The target is a winged helix-turn-helix transcriptional regulator, possibly one domain of a longer protein.

Target sequence: MANLETAFEALGDPTRLAIFQRIATHPHSVGEIASHLPVSRPAVSQHLRVLKDAGLVADVRDGTRRVYEVKPEGIEALRRYLDQVWERNLKAFQAAADRKSREKGSSDDRSSGSPARKKVH

Starting binder: FDIDALIIDVELLQLITAALSGKYKDKKEVISKLEEPLDRSKEIKYDSNSLYAKKIKQAEAFKKYLEENQ

The two are predicted to dock like this:
Amino acid sequence: MANLETAFEALGDPTRLAIFQRIATHPHSVGEIASHLPVSRPAVSQHLRVLKDAGLVADVRDGTRRVYEVKPEGIEALRRYLDQVWERNLKAFQAAADRKSREKGSSDDRSSGSPARKKVH
Amino acid sequence: FDIDALIIDVELLQLITAALSGKYKDKKEVISKLEEPLDRSKEIKYDSNSLYAKKIKQAEAFKKYLEENQ
């Protein structure tokens, strides 16, 4: 079973995210990635191992070379996980933000009772 | 797939989740880190009623909340 929390955390590394983004446009070899990023070939290989273990990419043979491509099922699983985390965080923050906005916007509420003083806007 | 939207989704969620868990002690750092992916999101076309649109609106609201509560 892919560890989706680990996959999400793995994409928190800026270099690894950049590698993933390139592979998502089309399959890449280690050499192709290293030629476009300021990352050594051994470092690229280690980042790819992390992405592969997380279920986000797979390597395939393209003739005599090995290329890495995104795994569609891994991408979809990641999207579902992201939606769940967003939903949880958004609900919590939205409630706090709405309360804060309401407190600011309604601090000048109607006076208790109905004295003759009404503000007209 | 809109891969640019997915990347922005991941970036924003990483930042917000880390901030909510107390990883960042300086709110200015979080505010600064949110600016670039939010700016990139403006170049992506999406349905204003989509879940993605809600995520962007809430990330912007979160950034504004941090700015107002420094």

All structures here are computed models, and every effect on binding comes from a calculated interface score, not from an experiment.

## Trial 1: D4L, D9I, L20Y

If the starting binder, our first running best, carried D4L, D9I and L20Y, all on its helix 1, would its binding to the target get stronger?

No, binding is predicted to stay about the same, so the running best is unchanged. D9 touches the target's L82, hydrogen-bonds to W86 and sits near D83, a like charge. I9 keeps L82 and W86 by packing alone. L4 stays on the fringe, as D4 was, and Y20 trades N89 for A92. Perhaps losing the charge clash offsets losing the hydrogen bond.

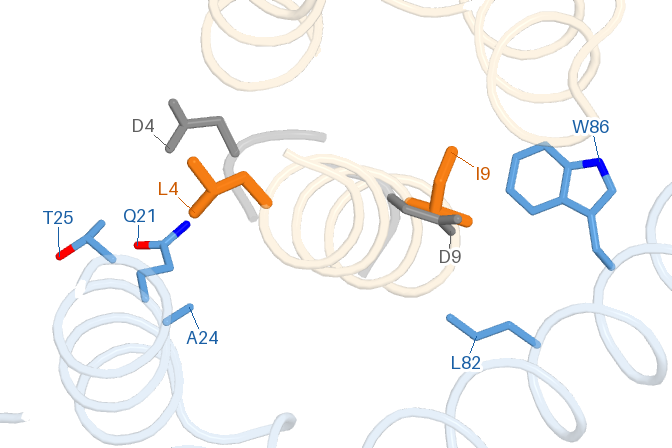
Close-up of D9I and D4L, with the old side chains in gray, the new ones in orange and the target's Q21, A24, T25, L82 and W86 in blue. Each close-up shows one of several predicted models, with close polar atoms joined by dashes; only those that persist from model to model count as bonds in the text.

## Trial 2: F1W, L12I

I'd be much obliged if you could tell me whether F1W, in the leading loop, and L12I, in helix 1, together improve the affinity of this binder for the target.

No, predicted affinity is steady, and the running best stays. W1 rests against the target's I75 just as F1 did, and I12 keeps L12's place against W86. Both swaps exchange one nonpolar side chain for another, which probably explains the small effect.

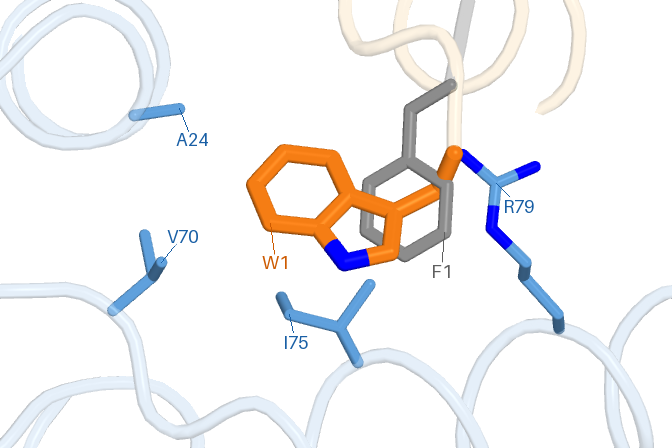
Close-up of F1W, with the target's A24, V70, I75 and R79.

## Trial 3: D9I, L13I, K55A

Would ordering D9I and L13I in helix 1, plus K55A in helix 3, give me a better binder than I have now?

No, a worse binder is expected, and the mutations are dropped. In the running best, L13 nestles among the target's F8, L82, V85 and W86, while K55 forms a salt bridge with D83 and touches W86. The variant's modelled placement is too uncertain to read new contacts. A likely cost is that alanine has no charge to offer D83, though the three mutations can't be separated.

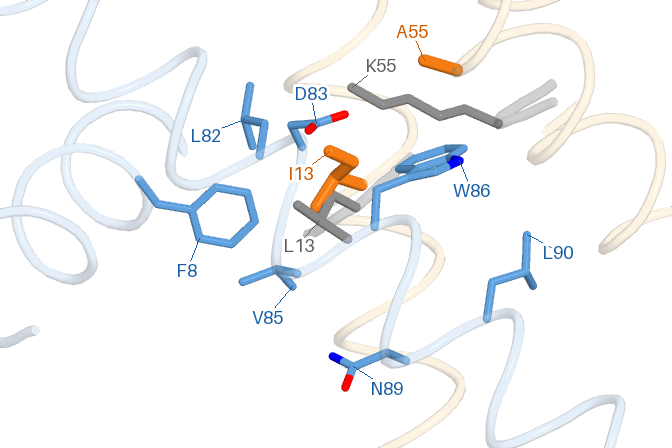
Close-up of L13I and K55A, with the target's F8, L82, D83, V85, W86, N89 and L90.

## Trial 4: F1Y, L6Q

Does the variant with F1Y and L6Q still hold onto the target as well as before?

No, it is predicted to hold on far less well, and the running best stands. F1 leans on the target's I75, and L6, in helix 1, lies against R79. The model gives no reliable position for the variant. One plausible reason is that glutamine puts a polar group where a greasy leucine was, but F1Y may share the blame.

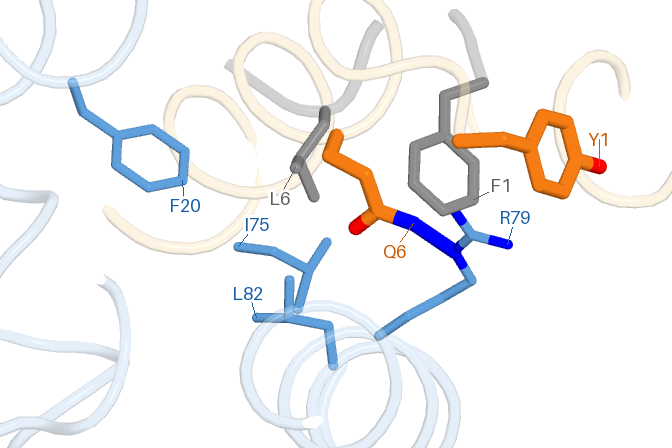
Close-up of L6Q and F1Y, with the target's F20, I75, R79 and L82.

## Trial 5: E35S

If the binder carried E35S, in helix 2, would its binding to the target get stronger?

Yes, it is predicted to get stronger, and E35S becomes part of the running best. Neither E35 nor S35 has a steady contact with the target, and the binder's N69 even loses its hydrogen bond to K100. The contacts therefore don't explain the gain.

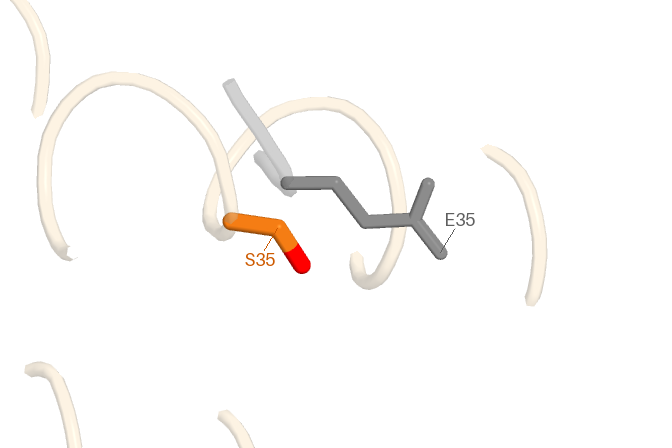
Close-up of E35S, where no target residue is close enough to be drawn.

## Trial 6: I7F, L13I, L20K

I'd be much obliged if you could tell me whether I7F, L13I and L20K, all in helix 1, improve the affinity of this binder for the target.

No, predicted affinity drops, and the mutations are set aside. F7 keeps I7's neighbors L17, F20 and Q21 and adds A24. I13 gives up L82 but reaches N89. K20 only grazes N89, A92 and F93, where L20 had settled on N89. A charged lysine beside the nonpolar A92 and F93 may be part of the cost.

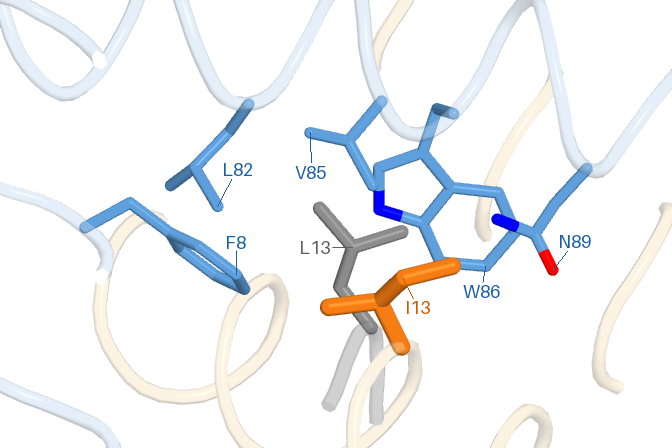
Close-up of L13I, with the target's F8, L82, V85, W86 and N89.

## Trial 7: Q58Y

Would ordering Q58Y, in helix 3, give me a better binder than I have now?

No, an equivalent binder is predicted, and the running best stays as it was. Q58 touches the target's L90; Y58 keeps that contact and adds F93. Meanwhile the binder's L20 loses N89 and its Y65 picks up K100. The extra aromatic contact may simply be balanced by the loss elsewhere.

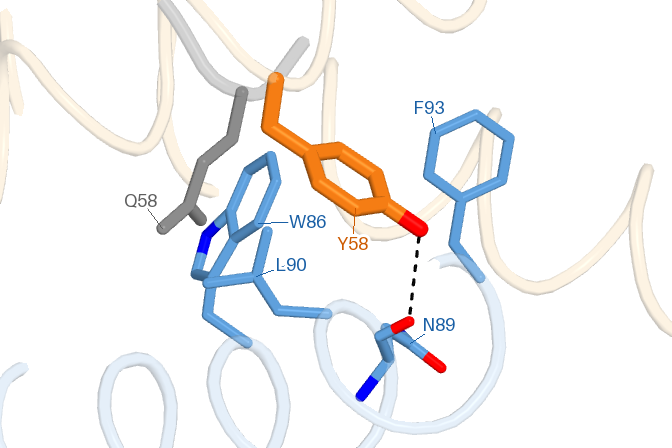
Close-up of Q58Y, with the target's W86, N89, L90 and F93.

## Trial 8: L6E, L13I, Q14M

Does the variant with L6E, L13I and Q14M, all in helix 1, still hold onto the target as well as before?

No, it is predicted to hold on far less well, so none of the three is kept. Q14's side chain hydrogen-bonds to the backbone of the target's F8, and L13 fills the space among F8, L82, V85 and W86. The variant's own contacts can't be read with confidence. Methionine can't replace glutamine's hydrogen bond, which is one likely loss among three changes.

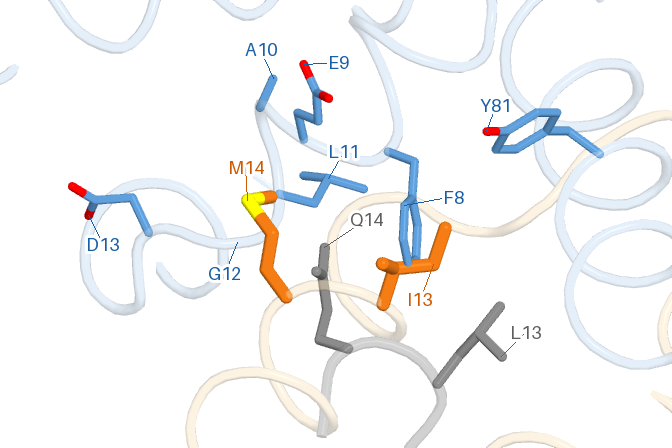
Close-up of L13I and Q14M, with the variant laid onto the earlier design's pose, near the target's F8, E9, A10, L11, G12, D13 and Y81.

## Trial 9: L12R, L13V, Q14N

If the binder carried L12R, L13V and Q14N, three neighbors in helix 1, would its binding to the target get stronger?

No, it is predicted to weaken greatly instead, and the running best remains. L12 touches the target's W86, L13 sits among F8, L82, V85 and W86, and Q14 bonds to F8's backbone. No dependable placement emerges for the variant. Asparagine is shorter than glutamine and may not reach F8 as well, but the other two mutations could matter as much.

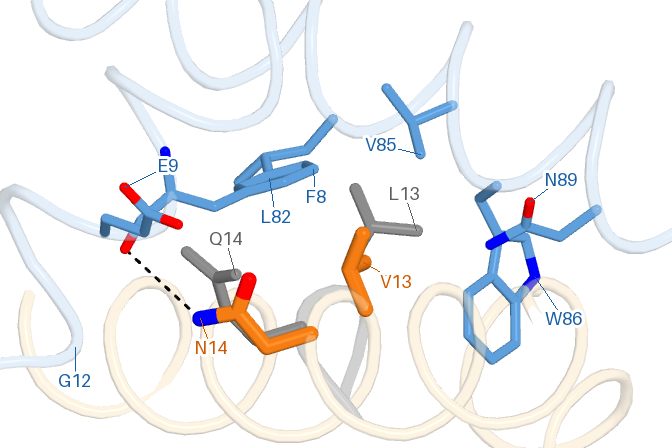
Close-up of L13V and Q14N, with the target's F8, E9, G12, L82, V85, W86 and N89.

## Trial 10: I3F, L13K

I'd be much obliged if you could tell me whether I3F and L13K, both in helix 1, improve the affinity of this binder for the target.

No, predicted affinity drops sharply, and neither is carried forward. I3 rests on the target's A24, and L13 on F8, L82, V85 and W86. The variant's position is too unsure to describe. Lysine would bring a charge into that mostly nonpolar group, a probable cost, although I3F is not ruled out.

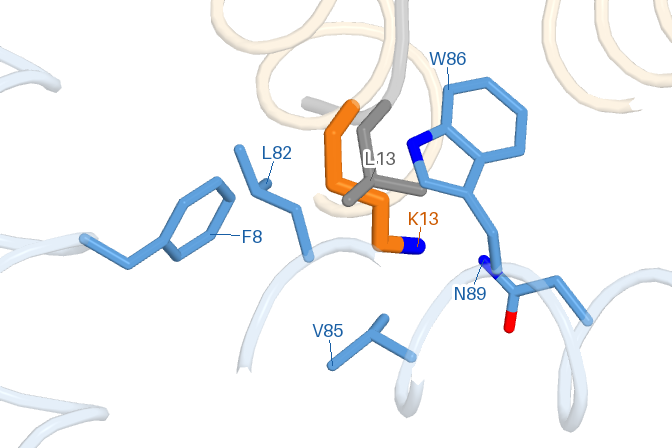
Close-up of L13K, with the target's F8, L82, V85, W86 and N89.

## Trial 11: L13N, K55S, Y65V

Would ordering L13N in helix 1, with K55S and Y65V in helix 3, give me a better binder than I have now?

No, a worse binder is predicted, and the running best holds. N13 loses W86 but keeps F8, L82 and V85. S55 merely brushes W86, and the salt bridge to D83 is gone. V65 keeps F93 but loses A97. Serine's lack of charge opposite D83 is a likely contributor, not an isolated cause.

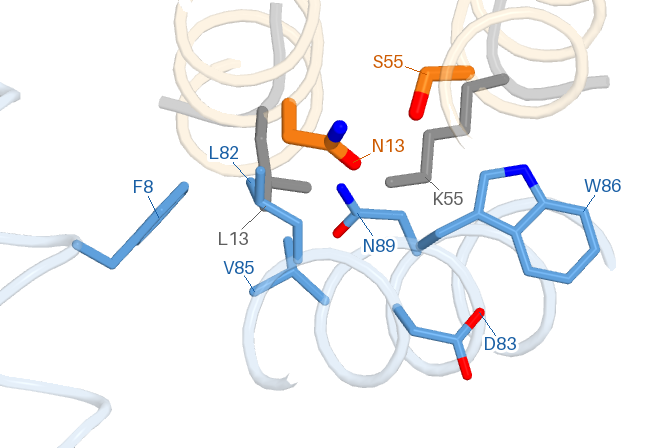
Close-up of L13N and K55S, with the target's F8, L82, D83, V85, W86 and N89.

## Trial 12: F1S, Q14H

Does the variant with F1S, in the leading loop, and Q14H, in helix 1, still hold onto the target as well as before?

Yes, and even better by prediction, so both mutations join E35S in the running best. S1 gives up F1's contact with I75. H14's side chain still hydrogen-bonds to the backbone of F8, adds the backbone of G12, and touches L11 as well as F8 and G12. Those added polar contacts may account for the gain, though the pair was never split.

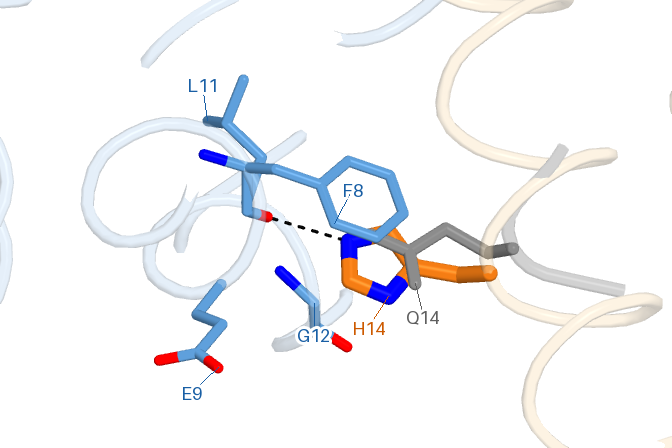
Close-up of Q14H, with the target's F8, E9, L11 and G12.

## Trial 13: L13F, A53K

If the binder carried L13F, in helix 1, and A53K, in helix 3, would its binding to the target get stronger?

No, it is predicted to weaken greatly instead, and both are discarded. F13 touches F8, V85, W86 and N89 but loses L82. Position 53 has no steady target contact before or after. Phenylalanine's larger ring may fit poorly here, but the contacts alone don't account for so large a drop.

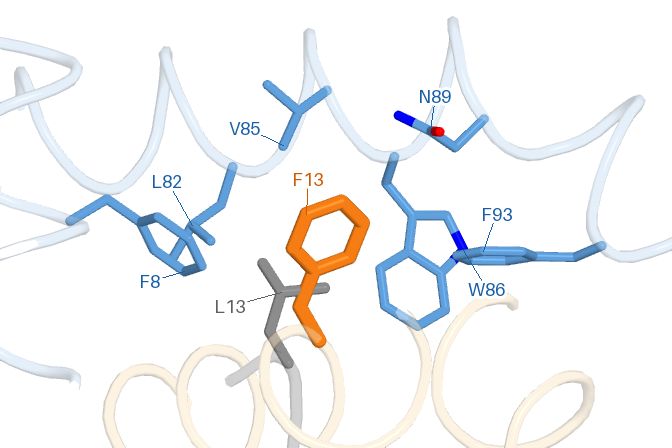
Close-up of L13F, with the target's F8, L82, V85, W86, N89 and F93.

## Trial 14: L51V, K55F

I'd be much obliged if you could tell me whether L51V and K55F, both in helix 3, improve the affinity of this binder for the target.

No, predicted affinity drops, and the running best is kept. V51 loses L51's contact with D83. F55 touches L82 and W86 but can't form K55's salt bridge with D83. The whole binder also shifts, and D9 loses its hydrogen bond to W86. Losing the charge pair probably outweighs the added nonpolar contact.

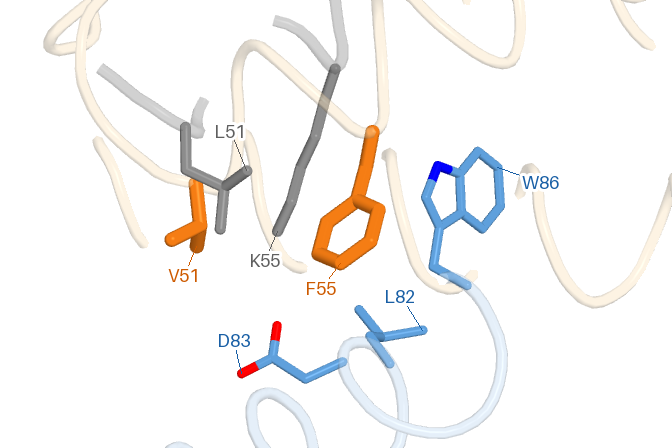
Close-up of K55F and L51V, with the target's L82, D83 and W86.

## Trial 15: D9Y, L13F, N69Q

Would ordering D9Y and L13F in helix 1, plus N69Q in the closing loop, give me a better binder than I have now?

No, a far worse binder is predicted, and the mutations go no further. Y9 hydrogen-bonds to D83 and to the backbone of L82, F13 keeps all of L13's neighbors, and Q69 gains a hydrogen bond to S101. Yet K55 loses its salt bridge with D83. That lost charge pairing may be part of the cost; the new contacts by themselves look favorable.

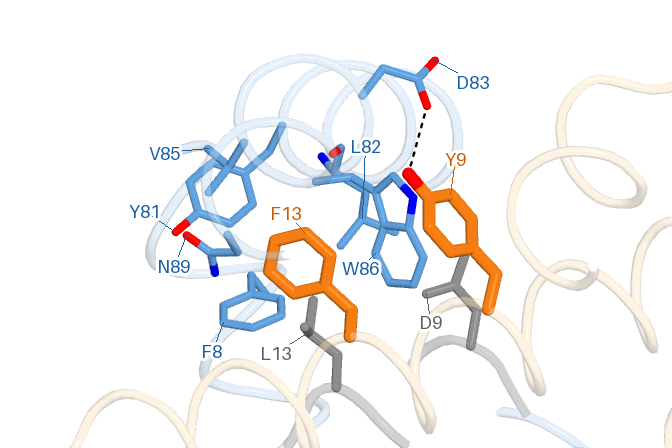
Close-up of L13F and D9Y, with the target's F8, Y81, L82, D83, V85, W86 and N89.

## Trial 16: T17A, K55A

Does the variant with T17A, in helix 1, and K55A, in helix 3, still hold onto the target as well as before?

No, it is predicted to hold on far less well, and the running best is unchanged. T17 lies loosely near V85 and N89; A17 has no steady contact. A55 still touches W86 but loses the salt bridge with D83, and the binder shifts its position. The missing positive charge is a likely factor, alongside T17A.

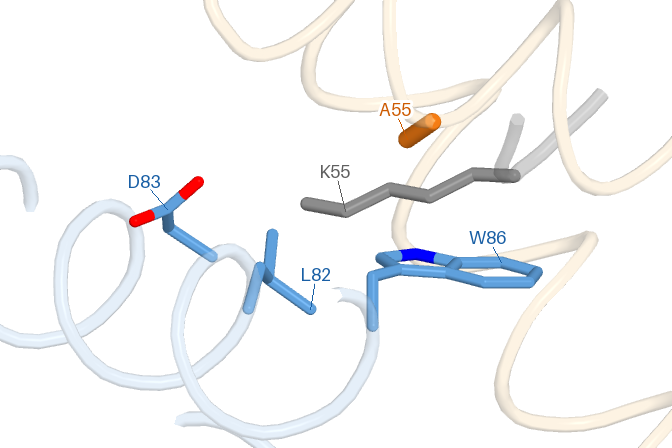
Close-up of K55A, with the target's L82, D83 and W86.

## Trial 17: A53I, K57E, F62N

If the binder carried A53I, K57E and F62N, all in helix 3, would its binding to the target get stronger?

No, it is predicted to weaken instead, and none is adopted. Positions 53 and 57 have no steady target contact with either residue. F62 sits firmly against F93, while N62 only skims it. A polar amide is probably a poorer partner for that aromatic ring, though the other two mutations may contribute.

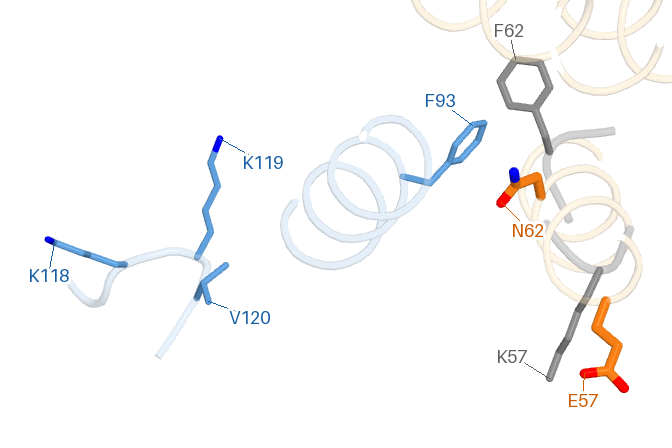
Close-up of F62N and K57E, with the target's F93, K118, K119 and V120.

## Trial 18: D9I, L13A, K55R

I'd be much obliged if you could tell me whether D9I and L13A in helix 1, plus K55R in helix 3, improve the affinity of this binder for the target.

Yes, predicted affinity improves greatly, and all three enter the running best. I9 keeps L82 and W86 without D9's hydrogen bond or its like charge near D83. A13 keeps F8 and W86, loses L82 and V85, and its backbone hydrogen-bonds to N89. R55 preserves both the salt bridge to D83 and the contact with W86. Elsewhere, Q58 gains a hydrogen bond to W86 and Y65 one to the backbone of A96. Removing a negative charge near D83 while keeping a positive one may help, but no single mutation can claim the gain.

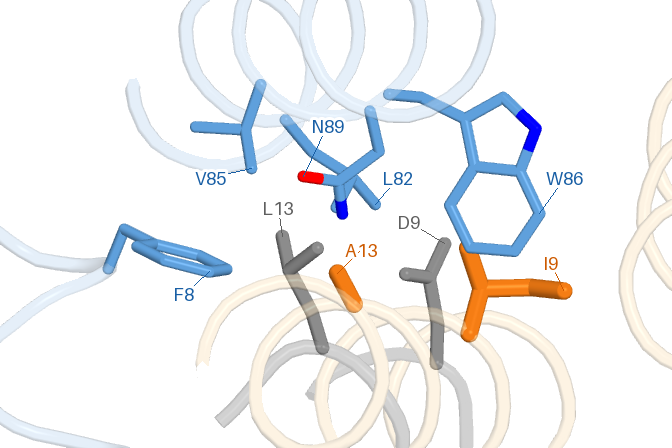
Close-up of L13A and D9I, with the target's F8, L82, V85, W86 and N89.

The overall best is this last design, which carries F1S, D9I, L13A, Q14H, E35S and K55R and is predicted to bind far better than the start.

Final binder: SDIDALIIIVELAHLITAALSGKYKDKKEVISKLSEPLDRSKEIKYDSNSLYAKRIKQAEAFKKYLEENQ

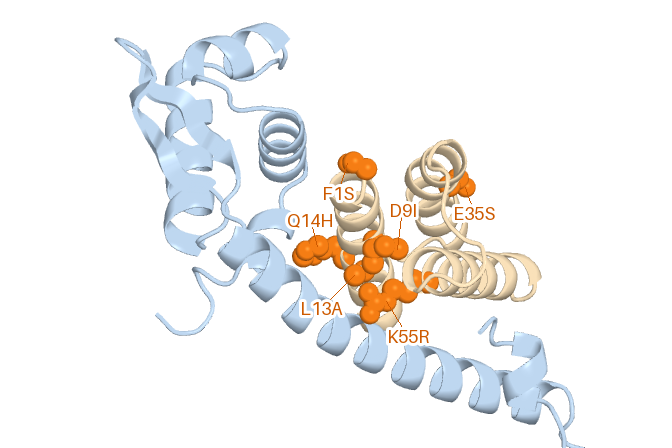
The whole final complex, with the target in pale blue, the binder in pale orange and the side chains that differ from the start as orange spheres.

## What does this target want from a binder?

The predictions favor a helix 1 that lies along F8, L82, W86 and N89, backed by helix 3 against D83, W86 and F93.

Position 55 gives the most consistent lesson: keep a positive charge facing D83. Alanine, serine and phenylalanine all appear in weaker variants, while arginine appears in the best one, always with other mutations. At position 9, isoleucine suits L82 and W86, but its results range from worse to far better depending on its companions.

Position 13 is sensitive. Isoleucine, valine, lysine, asparagine and phenylalanine all sit in losing combinations, and alanine in a winning one. Small size alone can't be the rule, since valine is also smaller than leucine. At position 14, the predictions favor a side chain that hydrogen-bonds to the backbone near F8 and G12, as histidine does; methionine and asparagine came with large losses.

Keep position 6 nonpolar, since glutamine and glutamate both accompany large drops, and keep an aromatic at 62 for F93. Position 1 seems not to need its contact with I75. E35S, tested alone, is a reminder that a predicted gain can come from outside the interface, for reasons the contacts don't show.